The binder covers a patch of a cupin domain-containing protein where strands and their neighboring loops meet a short helix near the end of the chain. This surface mixes prolines and histidines with charged side chains and exposed backbone.

Target sequence: MSNTTPISFQELPSRQTVPGMTGRFIHGEQHTLAYWEAEAGTVLPVHQHPHEQMTYVLSGTLEMELNGVKHTLQAHDVVVIPPHTPHGGYAVTACRLIDSFAPVREDYK

Starting binder, 87 residues forming three helices and a tail: GLRDYLTEEERRELERKFRKFFAVYQRYVAAKAAGRPEEAARLLKEVQERFAEYVEVVERVLAGLDEEARAAVYRLLRERYGGFMVR

The two are predicted to dock like this:
């Protein structure tokens, strides 16, 4: 399969991650994209990783804790999470999210 | 396996916390499948609490491991404990 062939997230395996949340993942050579679906009430425990992350909210309301500071994100909001930055979340409503990671999240493969 | 990286005490604590979480998780899944959304919502709250307790133990046992060992333990936990991950 060529690297230039389009792939639908719907064709990728859906994996249970934290309770209430599933993810679908695609990996390039330097980036990972994750498509997330989270049920209302899903808690994302605070953690950190060496990857730079961008979180884009496709739909819903997500409370996000970044370095201990709380933010409310709505549809079409985006945030950059620098490497090694503690972050967590709470889905106020059902949410659909895109995360990008650089470098590739090998642990998602 | 996990014995290569973790003490018996650590493995027992992981098993205990995961088992408590998974028991509630199964009830939550059943409530959703049965169309009982109010029960499922209450159970999700308990599920999240038990999961956080399991994650706390996971993070503690990984704290002293180098990157390669940490990756290996994450793979083993996914294999043993139903694919649940810290994000």
């Amino acid at each position: 399969m060529s690297n230039t062939t389009p792939i639908s997230f719907q064709e990728l395996p859906s994996r249970q991650t934290v309770p209430g949340m599933t993810g679908r993942f695609i990996h390039g050579e330097q980036h990972t994209l994750a498509y997330w679906e989270a049920e209302a009430g899903t808690v994302l425990p605070v953690h950190q990783h060496p990857h730079e992350q961008m979180t884009y909210v496709l739909s819903g309301t997500l409370e996000m804790e970044l370095n201990g500071v709380k933010h409310t994100l709505q549809a079409h909001d985006v945030v950059v999470i620098p490497p090694h930055t503690p972050h967590g979340g709470y889905a106020v409503t059902a949410c659909r999210l895109i995360d990008s990671f650089a470098p590739v999240r090998e642990d998602y493969k | 396996g996990l014995r290569d990286y973790l003490t018996e005490e650590e493995r027992r604590e992981l098993e205990r916390k995961f088992r408590k979480f998974f028991a509630v998780y199964q009830r939550y899944v059943a409530a959703k499948a049965a169309g009982r959304p109010e029960e499922a919502a209450r159970l999700l709250k308990e599920v999240q609490e038990r999961f956080a307790e399991y994650v706390e133990v996971v993070e503690r046992v990984l704290a002293g491991l180098d990157e390669e060992a940490r990756a290996a333990v994450y793979r083993l936990l996914r294999e043993r404990y139903g694919g649940f991950m810290v994000r």

Every structure and outcome described here is computed, and none is measured. Each variant is compared with the template, the best design up to that point.

## Variant 1: L44R

The L44R form of the binder is predicted to grip the target more tightly. Leucine on helix 2 only grazes the surface, whereas arginine hydrogen-bonds to the backbone of target A40 and rests against G41. Its reach and polar tip probably help, though other contacts shift too: binder Y28 and K32 release target E39, while binder A52, E59 and Y74 join the interface. This variant becomes the template.

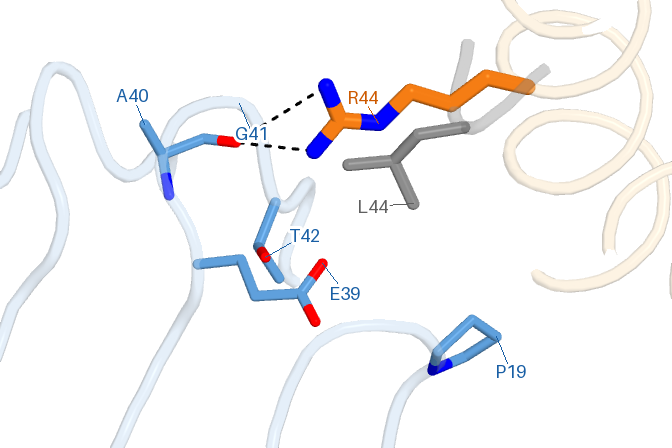
L44R near target P19, A40 and G41, with the old side chain gray, the new one orange and target residues blue. Only one of the repeated predictions is pictured each time, with dashes for its possible hydrogen bonds; only those that persist from model to model count as bonds in the text.

## Variant 2: F84A

After F84A, the modelled interface is far less stable. The phenylalanine in the binder's tail lies against target Q16 and P19, and with alanine no reliable bound arrangement emerges. A methyl group is probably too small to replace the ring. The template keeps F84.

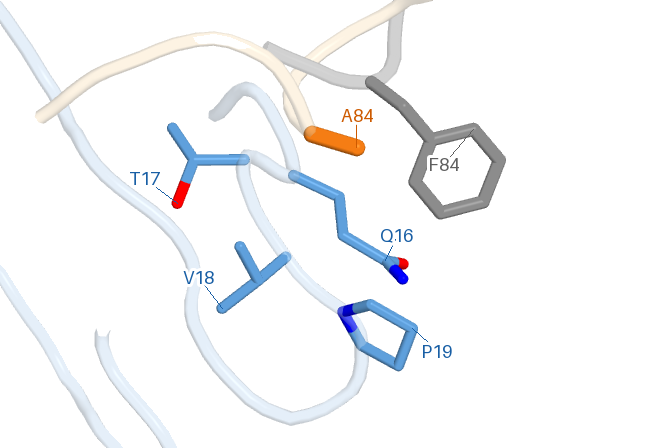
F84A beside target Q16, T17, V18 and P19.

## Variant 3: M85F

Predicted binding places M85F below the template, so methionine stays. This tail residue leans on target T17, and its flexible chain may fit where a rigid ring cannot. The variant's placement is too uncertain to confirm that.

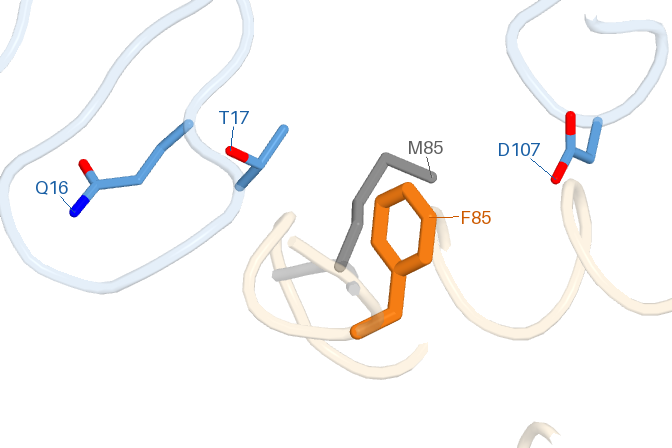
M85F with target Q16, T17 and D107.

## Variant 4: R44Y

R44Y is expected to weaken the interaction. Tyrosine hydrogen-bonds to target T42 but gives up arginine's contacts with target A40 and G41. Binder E59 and R87 also lose hydrogen bonds, to target Q48 and H47 respectively. The new bond apparently does not repay these losses, and arginine remains.

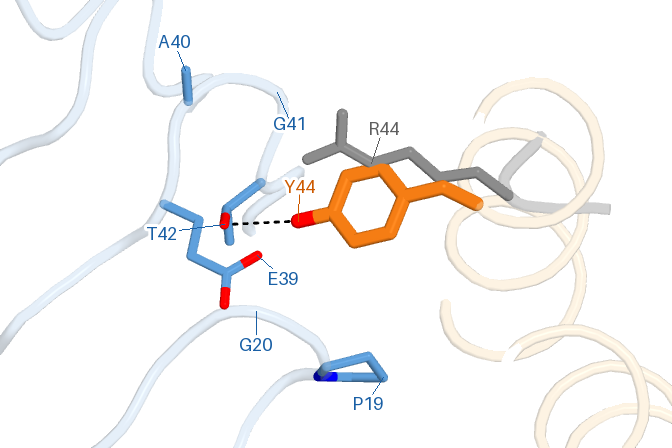
R44Y near target E39, A40, G41 and T42.

## Variant 5: Y74Q

With Y74Q, the binder is predicted to hold the target about as tightly as before. Tyrosine and glutamine both sit against target D107 from helix 3, suggesting that this contact does not require a ring. The template retains tyrosine.

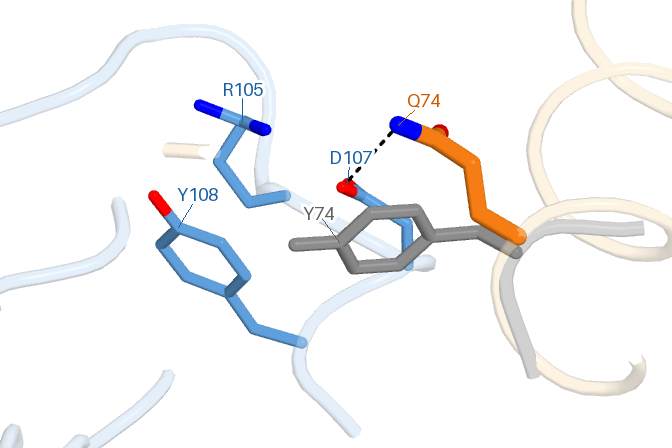
Y74Q beside target R105, D107 and Y108.

## Variant 6: F21Q

The computed interface after F21Q is much less stable. Phenylalanine on helix 1 meets target P19, whereas the glutamine variant cannot be placed with confidence. Aromatic faces pair well with proline rings, and a polar amide is probably a poor substitute. F21 stays.

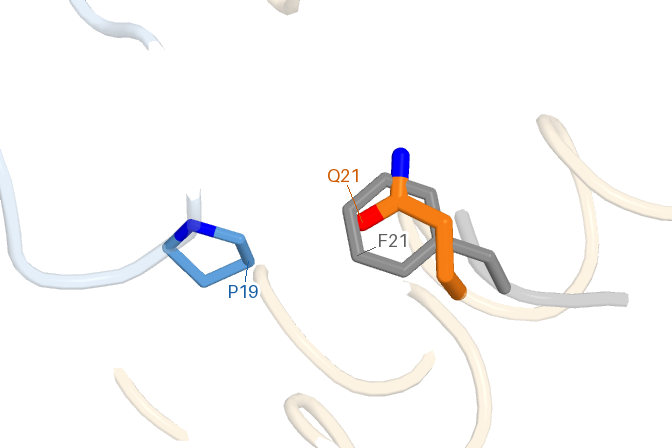
F21Q next to target P19.

## Variant 7: Q48R

Q48R ranks below the template in predicted binding and is set aside. The binder's glutamine, on helix 2, hydrogen-bonds to the backbone of target G41 and touches V43. Arginine may be too long for that fit, although there is no dependable structure to inspect.

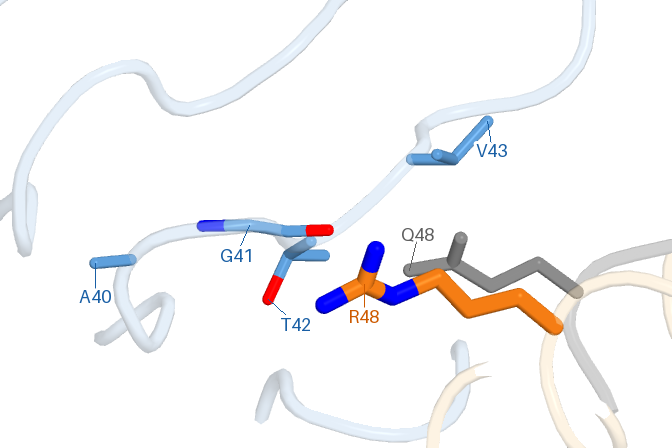
Binder change Q48R with target G41, T42 and V43.

## Variant 8: R87P

The thing to know about R87P is that it greatly strengthens the predicted interaction. Arginine at the tip of the tail touches target M21, W36 and H47 and forms a salt bridge with D99. Proline gives up M21 and D99 but keeps the packing against W36 and H47, along with the backbone hydrogen bond to H47.

Elsewhere, binder R70 gains contact with target H49, and binder M85 stops packing against target T17. Proline restricts the backbone and may hold the tail in a shape that suits this site, outweighing the lost salt bridge. The change is carried forward.

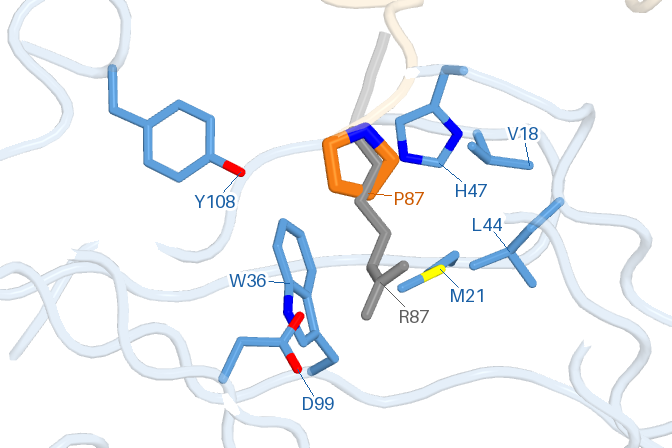
R87P among target M21, W36, H47 and D99.

## Variant 9: R44M

The R44M binder is expected to grip less tightly. In the current template, arginine forms a salt bridge with target E39 as well as contacting A40 and G41. Methionine makes no lasting contact, suggesting that length without the charged, hydrogen-bonding tip is insufficient. Despite contacts gained elsewhere, the change is dropped.

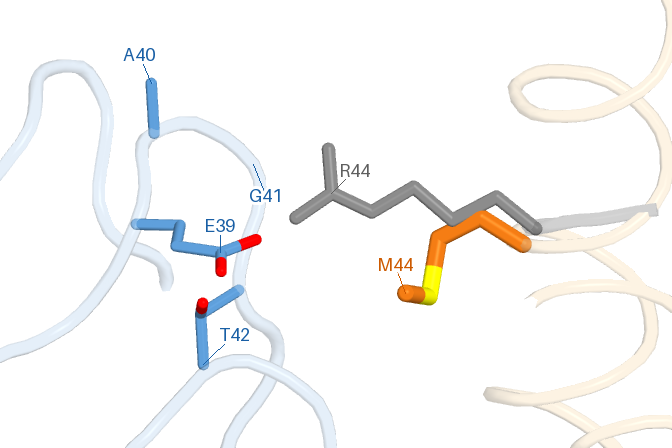
R44M near target E39, A40 and G41.

## Variant 10: R70N

R70N leaves the modelled interface less stable. From helix 3, arginine hydrogen-bonds to the backbone of target Q48, lies along H49 and P50, and pairs with D107, despite the nearby positive charge of target R105. Asparagine sustains none of these contacts, probably because it is short and uncharged. R70 is kept.

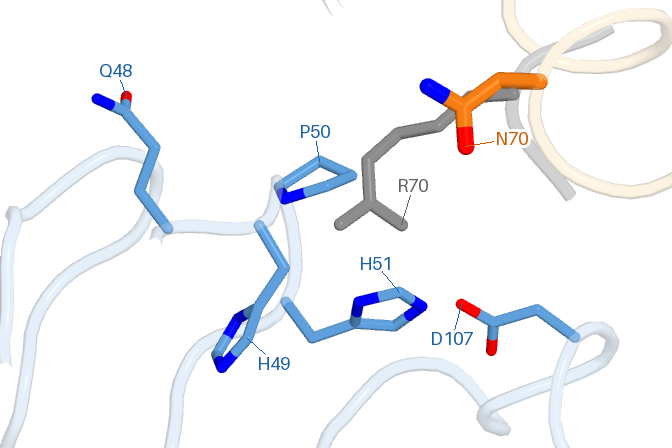
R70N with target Q48, H49, P50 and D107.

## Variant 11: P87I

The prediction puts P87I far below the template. Isoleucine loses proline's contacts with target W36 and H47, and its backbone bonds to target R105 instead. The tip of the tail seems to shift, implying that a nonpolar side chain alone cannot keep it seated. Proline stays.

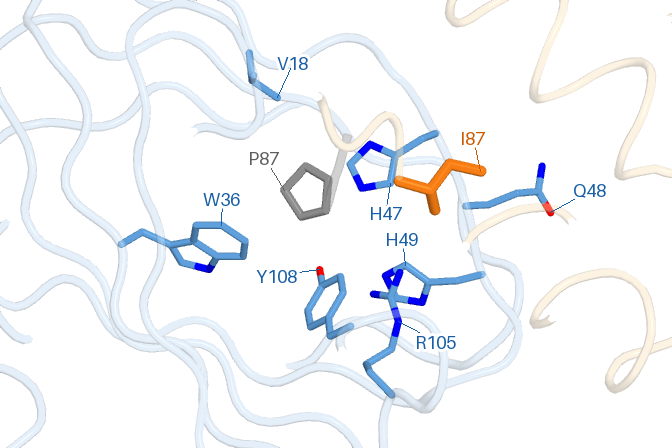
P87I among target W36, H47 and R105.

## Variant 12: E59Q

E59Q strengthens the computed interaction. On helix 2, glutamate and glutamine both touch target H47 and hydrogen-bond to the backbone of target Q48, while binder R70 loses its own bond to that backbone. These contacts do not explain the gain, though a neutral amide may be easier to bury than a charge. The template now includes Q59.

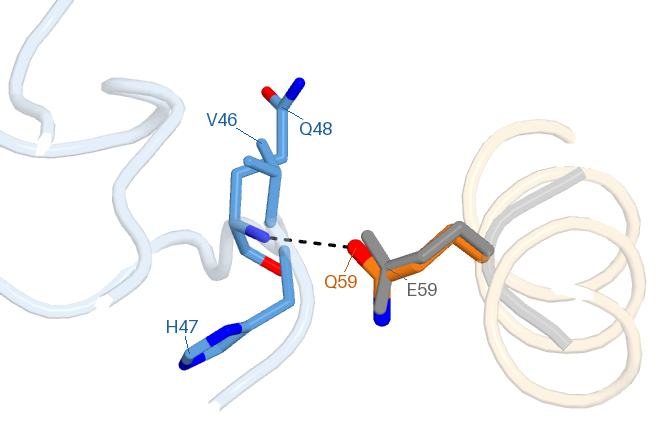
E59Q beside target V46, H47 and Q48.

## Variant 13: Y25R

The Y25R form has a looser predicted grip. Tyrosine on helix 1 rests against target P19, while arginine finds no steady partner, and binder R75 and V86 also lose packing. The target's proline again appears to favor an aromatic neighbor, and Y25 remains.

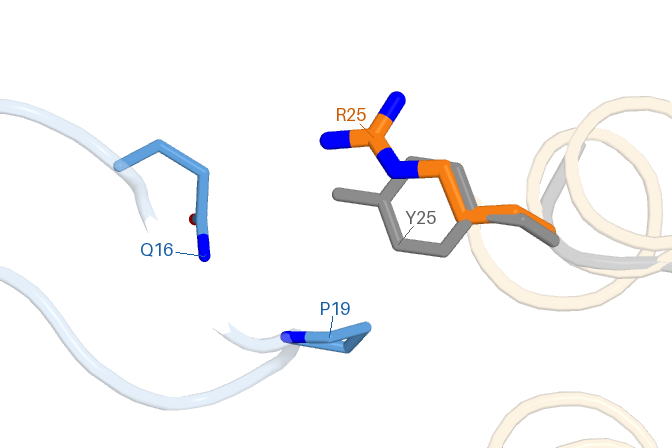
Y25R near target Q16 and P19.

## Variant 14: R75Y

The interface after R75Y is expected to be less stable. Arginine on helix 3 hydrogen-bonds to the backbone of target E106 and lies against D107, whereas tyrosine merely brushes target K109. A flexible, positive side chain plausibly suits this acidic stretch better. The template is unchanged.

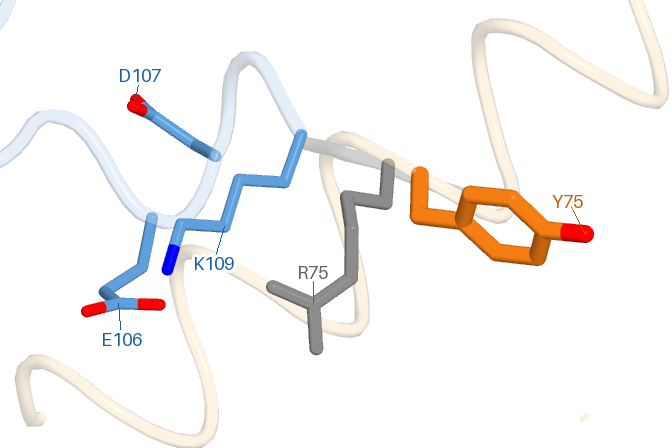
R75Y with target E106, D107 and K109.

## Variant 15: R70P

In computed binding, R70P falls below the template and is not kept. Proline loses arginine's packing against target H49 and P50 and its salt bridge with D107. As with asparagine, lost reach and charge are likely causes, and proline may also strain helix 3.

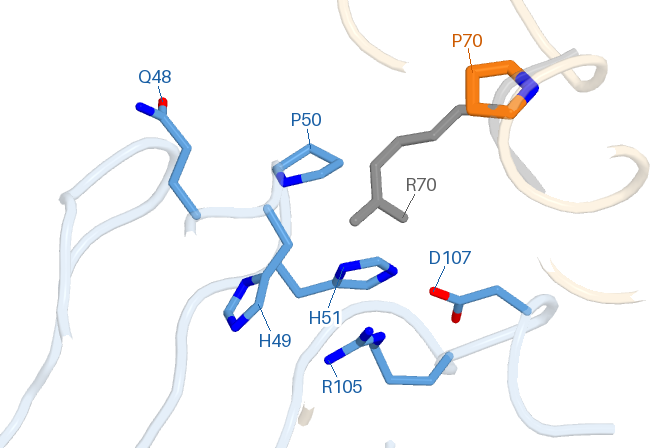
R70P near target H49, P50, R105 and D107.

## Variant 16: Q48N

Q48N is predicted to weaken the interaction. Asparagine still touches target V43 but misses the backbone hydrogen bond to G41, and the tail's contacts rearrange. Taken with the arginine variant, this suggests that glutamine's length matches the gap. The binder keeps Q48.

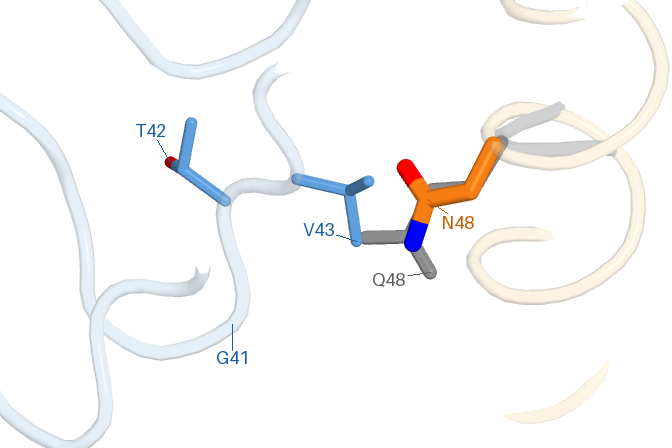
Binder change Q48N beside target G41, T42 and V43.

## Variant 17: F84A

Made on the current template, F84A again gives a far weaker predicted grip. The ring that covers target Q16 and P19 is gone, and no trustworthy bound structure results. P87 and Q59 apparently cannot compensate, so phenylalanine stays.

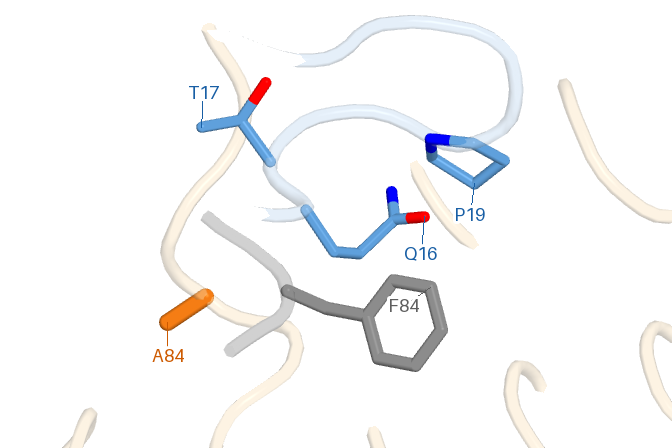
F84A laid onto the earlier design's pose, with target Q16, T17 and P19.

## What the target favors

The best design carries L44R, R87P and E59Q, and its predicted binding is far better than that of the start.

Final sequence: GLRDYLTEEERRELERKFRKFFAVYQRYVAAKAAGRPEEAARLRKEVQERFAEYVEVVQRVLAGLDEEARAAVYRLLRERYGGFMVP

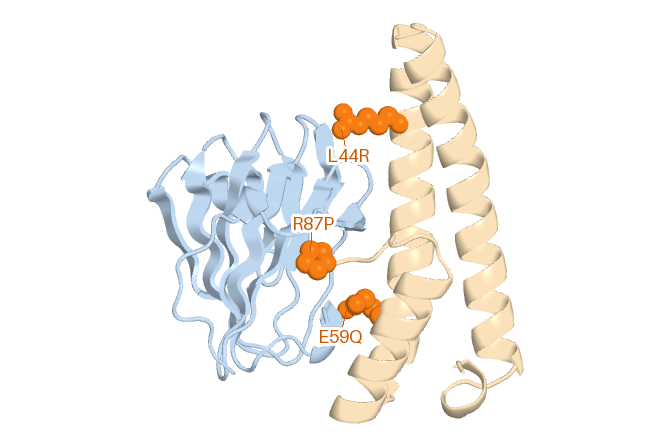
The final complex, with the target pale blue, the binder pale orange and side chains that differ from the start as orange spheres.

The predictions favor aromatic rings around target P19, supplied by binder F21, Y25 and F84. In the tail, they prefer methionine at 85, whose backbone pairs with target T17 and V18, and proline at 87, against target W36 and H47.

The favored polar side chains are those that reach their partners: arginine at binder 44 for target E39 and A40, and arginines at 70 and 75 around target D107. Glutamines at binder 48 and 59 suit the target's exposed backbone, while position 74 accepts tyrosine or glutamine.

The changes to avoid most, by these predictions, are losing the ring at binder 21 or 84 and replacing proline 87 with isoleucine. Replacing the arginines at 44, 70 and 75, changing the length of residue 48, or putting arginine at 25 or phenylalanine at 85 is also expected to weaken binding.